# Mutational analysis of an antibody Fv against a hydrogenase maturation protease

The target was a hydrogenase maturation protease from Synechococcaceae.

Target sequence: MTAVVIGFGNRLRRDDGAGQRLAEWLARRRRPGLVVRACHQLTPELVALLPAASRVLFIDASLALARPQLQPLLATPPSAAEPFSHALTPQQLLALAEQLLGAKPAAWQLLIPAHHLQLGEGLSPATAAACRAAWPLLRHWLKGDA

Starting Fv, with heavy (HC) and light (LC) chains each numbered sequentially: VH: QVQLTESGPGLVAPSQSLSITCTVSGFSLTSHEVHWVRQPPGKGLEWLVVIEPDGSEYYNSALKSRLSISKDNSKSQVFLKMNSLQTDDTAMYYCARDYTLTYWGQGTTLTVSS VL: DIELTQSPATLSVTPGDSVSLSCRASQSVVVTLHWYQQKSHESPRLLIKYIKLLNSGIPSRFSGSGSGTDFTLSINSVETEDFGMYFCQQSFENIGTFGGGTKLEIK

Modelled complex:
Amino acid sequence: MTAVVIGFGNRLRRDDGAGQRLAEWLARRRRPGLVVRACHQLTPELVALLPAASRVLFIDASLALARPQLQPLLATPPSAAEPFSHALTPQQLLALAEQLLGAKPAAWQLLIPAHHLQLGEGLSPATAAACRAAWPLLRHWLKGDA
Amino acid sequence: QVQLTESGPGLVAPSQSLSITCTVSGFSLTSHEVHWVRQPPGKGLEWLVVIEPDGSEYYNSALKSRLSISKDNSKSQVFLKMNSLQTDDTAMYYCARDYTLTYWGQGTTLTVSS
Amino acid sequence: DIELTQSPATLSVTPGDSVSLSCRASQSVVVTLHWYQQKSHESPRLLIKYIKLLNSGIPSRFSGSGSGTDFTLSINSVETEDFGMYFCQQSFENIGTFGGGTKLEIK
Repeated sequence: MTAVVIGFGNRLRRDDGAGQRLAEWLARRRRPGLVVRACHQLTPELVALLPAASRVLFIDASLALARPQLQPLLATPPSAAEPFSHALTPQQLLALAEQLLGAKPAAWQLLIPAHHLQLGEGLSPATAAACRAAWPLLRHWLKGDA
Repeated sequence: QVQLTESGPGLVAPSQSLSITCTVSGFSLTSHEVHWVRQPPGKGLEWLVVIEPDGSEYYNSALKSRLSISKDNSKSQVFLKMNSLQTDDTAMYYCARDYTLTYWGQGTTLTVSS
Repeated sequence: DIELTQSPATLSVTPGDSVSLSCRASQSVVVTLHWYQQKSHESPRLLIKYIKLLNSGIPSRFSGSGSGTDFTLSINSVETEDFGMYFCQQSFENIGTFGGGTKLEIK
């Protein structure tokens, strides 16, 4: 059984890089049975990770949060007006994986409070603190039944 | 309804530079990427470049030294610039939306001739 | 640099025949392989996305199959409106590439 963690976001947009940062920290641990990806955006190729996965965690930045949140996700098929694109939401990636490959991993997201999304590298102090505060939630998810 | 419309100079002399404009409606350039694709007369399709909602740009490696892409989100316009035009740059130029290229413009013809 | 090789270059058939068009990639494109139809003097039209997902409004006589590097577009019982050019295209890692095309023409 394999668990998958995908942290995503645009590192050139300040706090939008928070998902990648956490994924990179996790990847350095090199945990057995865990596949970790840090990427700019969710692309259709990522569906190839999901057939072997029992569970998947998406790590993303969010402007509307006071604190990090861990919550379940469900697949959301695209509408005719919004077909699959190369920059997918987690829910769209899950739907694509189900349609193409029959993959149905148990899915979660870890949302990191973001404050500054202007062009620029590096996290704001507030979002950096939020990433550290999110680590216990990430550890909790990692210890869950997979 | 999603629409893309190309406009350009039509005829250009060799060695000059050109700019072709894609004007879009029915969606925001902050939400969807836009691609440029060309087709020389009687030949196949050649993908050129994409500009993403966040401004990231990806280029056909064979043409990268002569191409640039930019956009104005507020005017709903995407711009293709090409330098050092040669006669074999004569083609129909299309803009399209999505990596699946779901929506296409009607194309605009560029003829490079002295 | 991913290359897409389409074969055959030309396919001559009678309406009612069933046909298969091949697209082979020089390396795996995972799932990011799409098929387009282009009729004379028209913009290309998306037929199939992600190997086998039929685009909205496309007749069910079109189907796609394959994996990784070898892909097939099938047309069950060709109709007169189906004659034209067919292109495969990949979008792996944000870089698009088209195959050279297959011309489907009346015998």

All structures and binding outcomes were predicted by computation, and none came from measurement.

## The light-chain loops and the base of HC CDR-H3

Round 1 combined HC S56N, HC Y103R, LC Y50D and LC N94A. LC Tyr50, in CDR-L2, had packed against the target's Pro44, Phe84, Leu96 and Leu100. HC Ser56 and LC Asn94 had only grazed target His40 and Gln41, respectively, and HC Tyr103 had no stable contact. With these mutations, the binder's predicted hold on the target loosened sharply, and the starting design remained the running best. The variant could not be placed reliably on the target. A charged aspartate would suit that hydrophobic patch poorly, although the effects of the four mutations could not be separated.

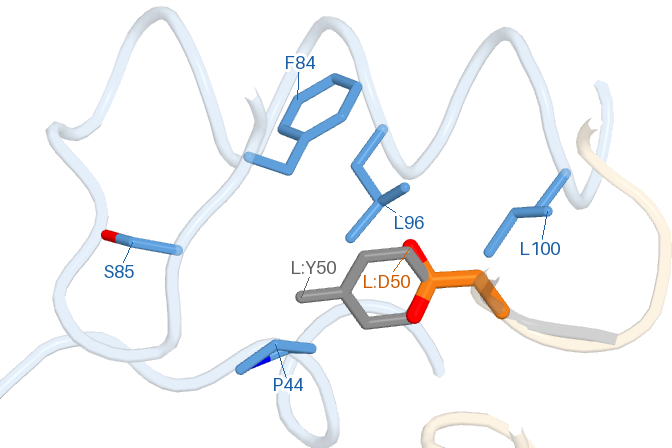
LC Y50D is overlaid on the earlier pose near target Pro44, Phe84, Leu96 and Leu100, with the old side chain gray, the new one orange and target residues blue. In every panel, a dashed line is a polar contact in that particular model; the discussion ignores those that don't recur across predictions.

Round 2 introduced HC T102I in CDR-H3, where the threonine had made no consistent target contact. For this variant, the predicted affinity held roughly steady, and the mutation was not kept. The isoleucine only brushed target Pro83, probably burying too little surface to matter.

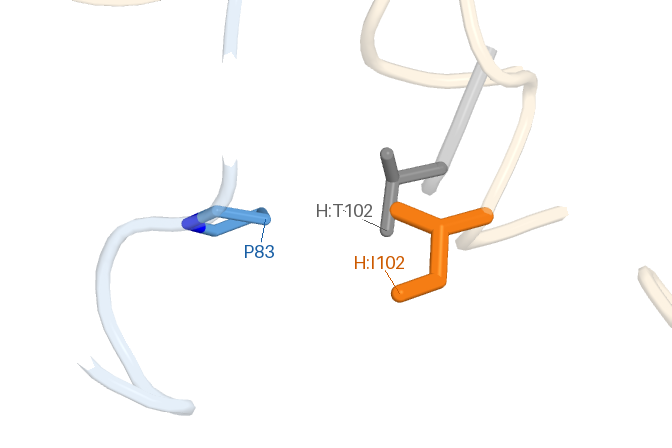
HC T102I is shown with target Pro83.

Round 3 combined HC Y103F with LC V31P, Y50Q and S91T. LC Val31 had rested against target Pro44, Val47 and Leu100, and LC Tyr50 against the overlapping hydrophobic patch. LC Ser91 had lightly touched target Glu45, while HC Tyr103 had no stable partner. Once these mutations were introduced, the modelled interaction weakened greatly, and they were discarded. No dependable pose emerged. Glutamine removed an aromatic ring and proline may have reshaped CDR-L1, but neither was tested alone.

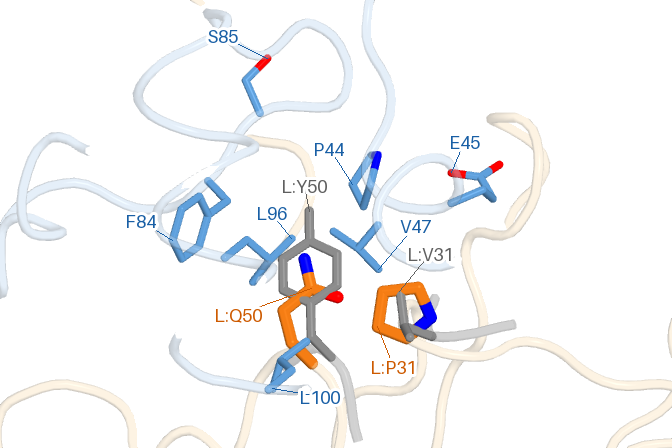
LC Y50Q and V31P are shown with target Pro44, Val47, Phe84, Leu96 and Leu100.

Round 4 made LC L53T, replacing a CDR-L2 leucine that lay against the target's helical Gln99 and Leu100. The variant was predicted to be a much weaker binder than the running best and was dropped. Its position on the target was uncertain. Threonine is shorter and more polar, and probably could not reproduce the leucine's nonpolar packing.

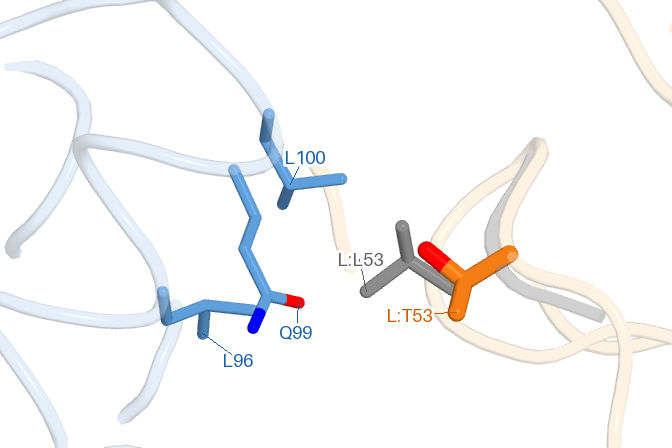
LC L53T is overlaid on the earlier pose beside target Leu96, Gln99 and Leu100.

Round 5 tested LC T32L in CDR-L1, where the threonine sat against target Pro44 and Glu45. With leucine there, the computed hold on the target loosened substantially, so threonine stayed. No reliable complex was obtained. The larger, wholly nonpolar side chain may have crowded the helix beside the acidic Glu45.

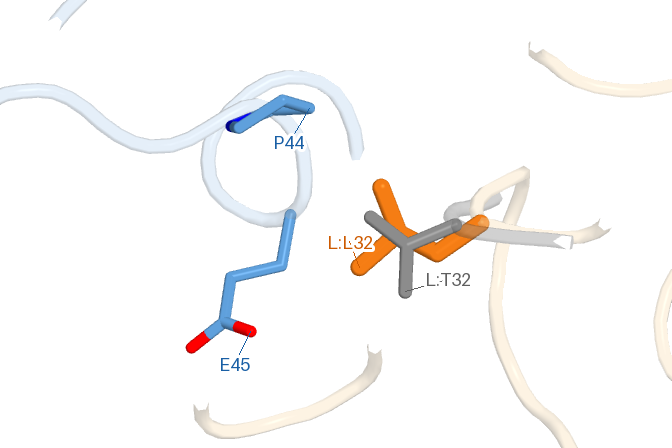
LC T32L is shown with target Pro44 and Glu45.

## Contacts with the target's His86 loop and Leu100 helix

Round 6 introduced HC E33Q in CDR-H1, where the glutamate had skimmed target Ser85 and His86. The variant's expected affinity was essentially unchanged, and it was not adopted. Glutamine made similarly slight contacts and also reached target Ala87, suggesting that the negative charge contributed little in this design.

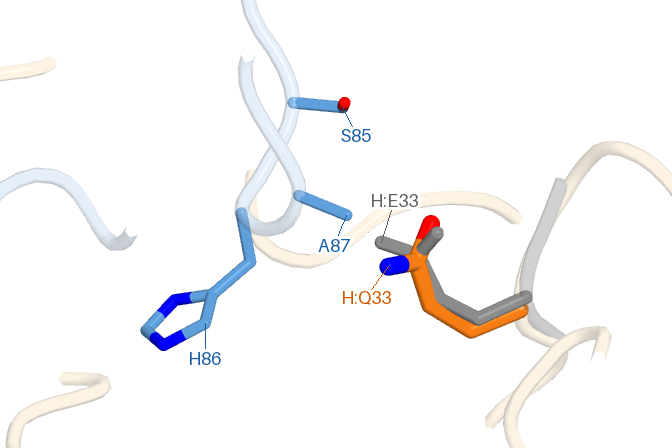
HC E33Q is shown with target Ser85, His86 and Ala87.

Round 7 made LC L53H, again replacing the leucine that contacted target Gln99 and Leu100. Once histidine was introduced, the predicted interaction weakened markedly, and the leucine was retained. The variant had no well-defined pose. Together with round 4, this suggested that the site preferred an aliphatic side chain of leucine's shape to either a small polar group or a polar ring.

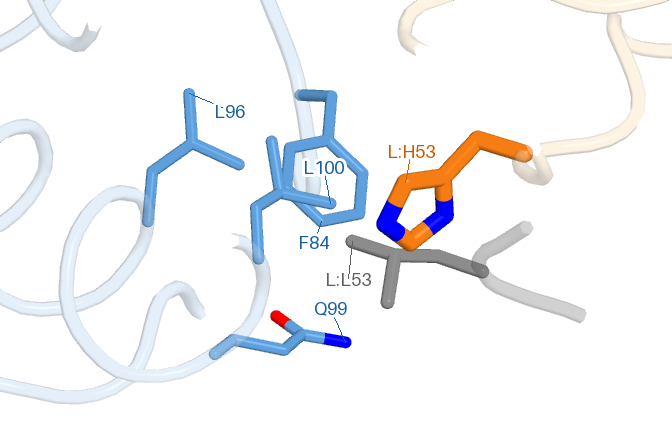
LC L53H is shown with target Phe84, Leu96, Gln99 and Leu100.

Round 8 tested HC Y99S, removing a CDR-H3 ring that packed against target His86. The variant was predicted to bind about as well as the running best and was set aside. Serine still contacted His86, and LC Asn94 gained packing and a hydrogen bond with that residue, while LC Val31 lost contact with target Pro44. These rearrangements may have offset the loss of the ring.

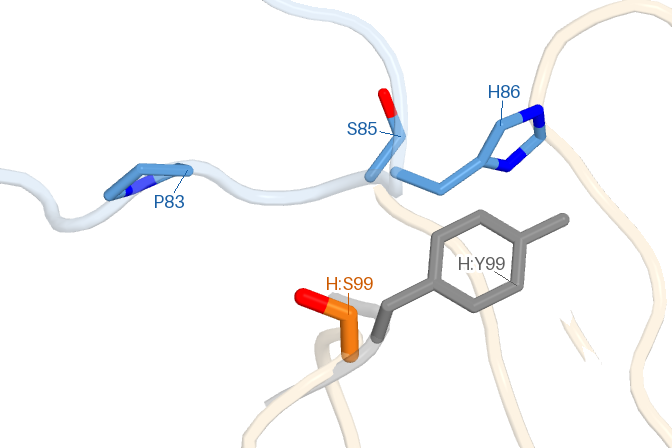
HC Y99S is shown with target Pro83, Ser85 and His86.

Round 9 introduced HC D98S at the neighboring position, which had no persistent target contact. With serine there, the modelled hold on the target was about the same, and the mutation was not retained. Serine just reached target Phe84, while LC Thr32 lost its packing against target Glu45. Neither shift appeared to matter much.

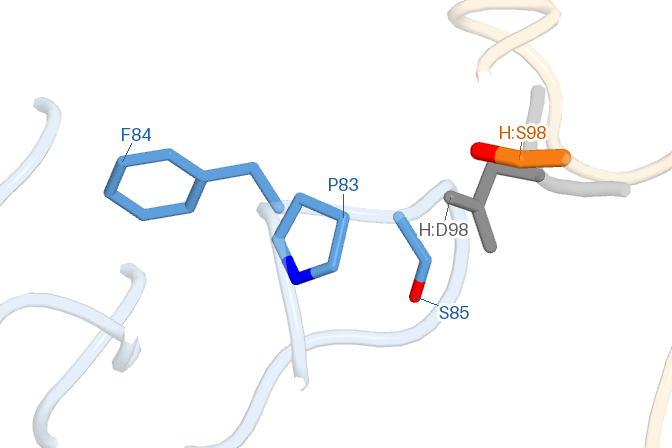
HC D98S is shown with target Pro83, Phe84 and Ser85.

Round 10 combined HC D98N with LC V30M, Y50M and L53Y. HC Asp98 had no stable contact, and LC Val30 had packed against target Glu45. LC Tyr50 and Leu53 had together covered target Pro44, Phe84, Leu96, Gln99 and Leu100. For this variant, the predicted affinity declined steeply, leaving the starting design as the running best. No trustworthy pose was found. Reshaping both CDR-L2 side chains plausibly spoiled their fit, though the other mutations may have contributed.

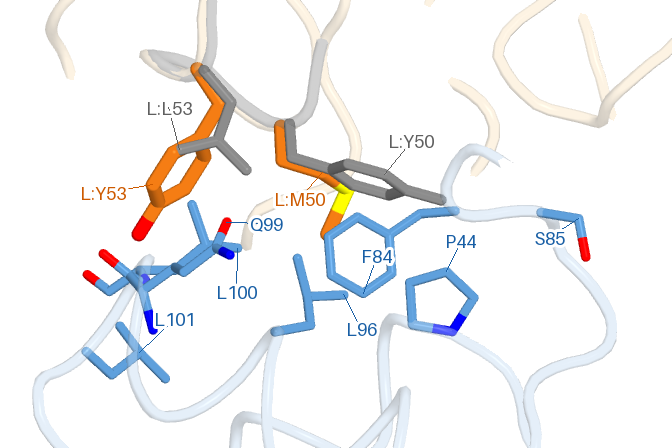
LC Y50M and L53Y are overlaid on the earlier pose near target Pro44, Phe84, Leu96, Gln99 and Leu100.

## The surface around target Glu45 and Phe84

Round 11 made LC F92H in CDR-L3, where the phenylalanine had packed against target Glu45. Once histidine was introduced, the predicted interaction strengthened, and this variant became the running best. Histidine preserved the packing and added a hydrogen bond to Glu45. The gain likely arose because imidazole can donate a hydrogen bond to a carboxylate, which a phenyl ring cannot.

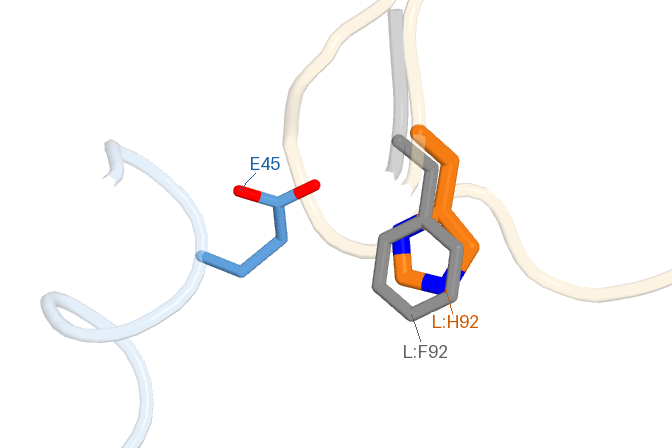
LC F92H is shown with target Glu45.

Round 12 added HC H32G, E33D and Y103F together with LC Y50F. In the running best, HC His32 and Glu33 had no stable contacts, HC Tyr103 grazed target Pro83, and LC Tyr50 packed against target Pro44, Leu96 and Leu100. The variant was predicted to be a stronger binder than the running best, and all four mutations were carried forward.

LC Phe50 kept the tyrosine's contacts and also engaged target Phe84. HC Asp33 lightly touched target His86, whereas HC Gly32 and Phe103 had no lasting contact. Elsewhere, HC Arg97 gained packing against target Pro83, and HC Tyr99 against target Pro44 and Ser85. HC Asp54 lost a hydrogen bond to target His40, and LC Val31 lost contact with target Pro44. A ring without a hydroxyl may have suited the hydrophobic patch, but no single mutation could be credited.

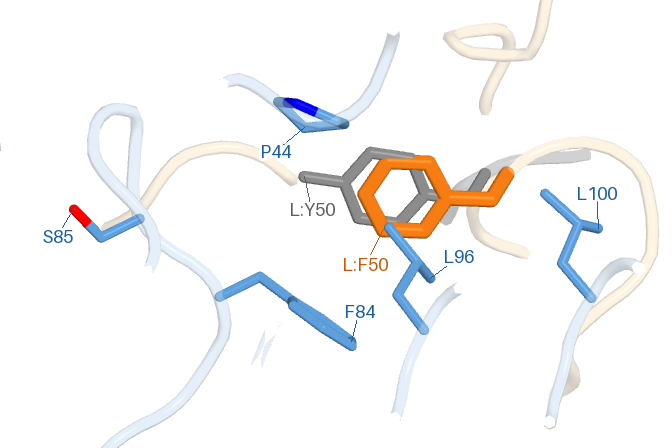
LC Y50F is shown with target Pro44, Phe84, Leu96 and Leu100.

## The CDR-H2 and CDR-L2 edges

Round 13 introduced HC E52G in CDR-H2. In the running best, this glutamate packed against target His86 and hydrogen-bonded to it. With glycine there, the binder's computed hold on the target tightened, and the variant became the running best. Glycine itself scarcely contacted His86, but HC Tyr58 now packed against that residue and hydrogen-bonded to target Gln41. HC Tyr99 also formed a main-chain hydrogen bond with the backbone of target Phe84. Removing the side chain probably made room for the surrounding residues to settle against the target.

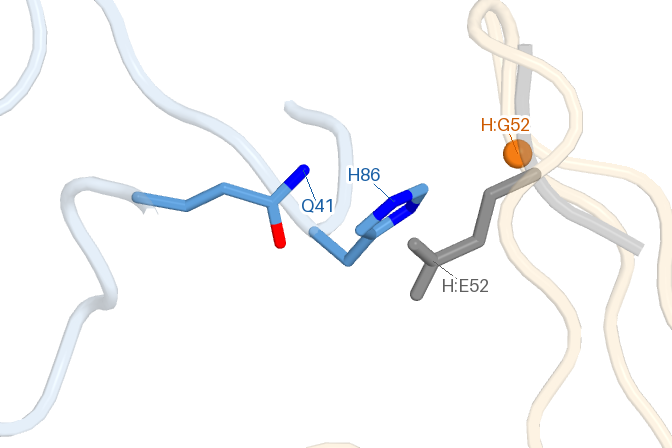
HC E52G is shown with target Gln41 and His86.

Round 14 tested LC K52V, replacing a CDR-L2 lysine that packed against target Leu100 and hydrogen-bonded to its backbone. For this variant, the predicted affinity fell sharply, and the lysine was kept. Valine made only marginal contact with Leu100, and HC Arg97 lost its hydrogen bond to the backbone of target Ala80. Valine likely lacked both the reach and the donor group needed at this helix.

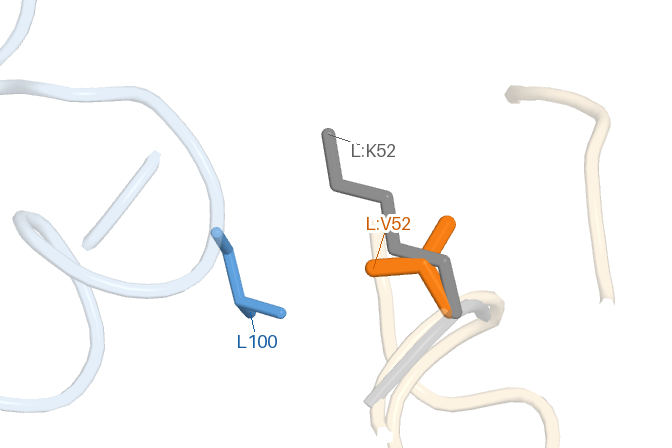
LC K52V is shown with target Leu100.

## The resulting interface

The best design overall came from round 13 and carried HC H32G, E33D, E52G and Y103F with LC Y50F and F92H. It was predicted to bind far better than the starting Fv, with a confidently modelled interface.

Final sequence: VH: QVQLTESGPGLVAPSQSLSITCTVSGFSLTSGDVHWVRQPPGKGLEWLVVIGPDGSEYYNSALKSRLSISKDNSKSQVFLKMNSLQTDDTAMYYCARDYTLTFWGQGTTLTVSS VL: DIELTQSPATLSVTPGDSVSLSCRASQSVVVTLHWYQQKSHESPRLLIKFIKLLNSGIPSRFSGSGSGTDFTLSINSVETEDFGMYFCQQSHENIGTFGGGTKLEIK

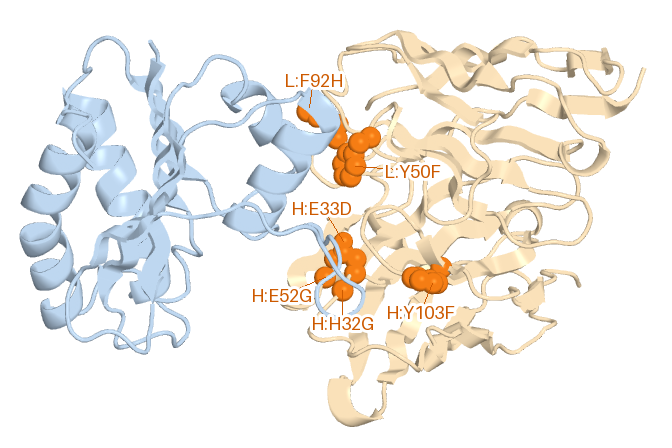
The final complex is shown with the target pale blue, the binder pale orange and the side chains that differ from the start as orange spheres.

The predictions favored close nonpolar packing on the target patch formed by Pro44, Val47, Phe84, Leu96 and Leu100. This came from an aromatic ring at LC position 50, LC Val31 and LC Leu53, with LC Lys52 reaching the Leu100 backbone. Target Glu45 was best served by a ring able to donate a hydrogen bond, LC His92, alongside the compact LC Val30 and Thr32 and the backbone of LC Glu93.

Along the target loop from Ala80 to His86, the favored arrangement had glycine at HC position 52, with HC Asp33, Tyr58, Arg97 and Tyr99 supplying packing and hydrogen bonds. HC Asp54 and Tyr58 provided polar partners for target Gln41. Single substitutions at HC positions 33, 98, 99 and 102 made little predicted difference in the starting design.

The predictions argued against threonine or histidine at LC position 53, leucine at LC position 32 and valine at LC position 52. They also disfavored every variant lacking an aromatic ring at LC position 50, although each of those carried other mutations as well.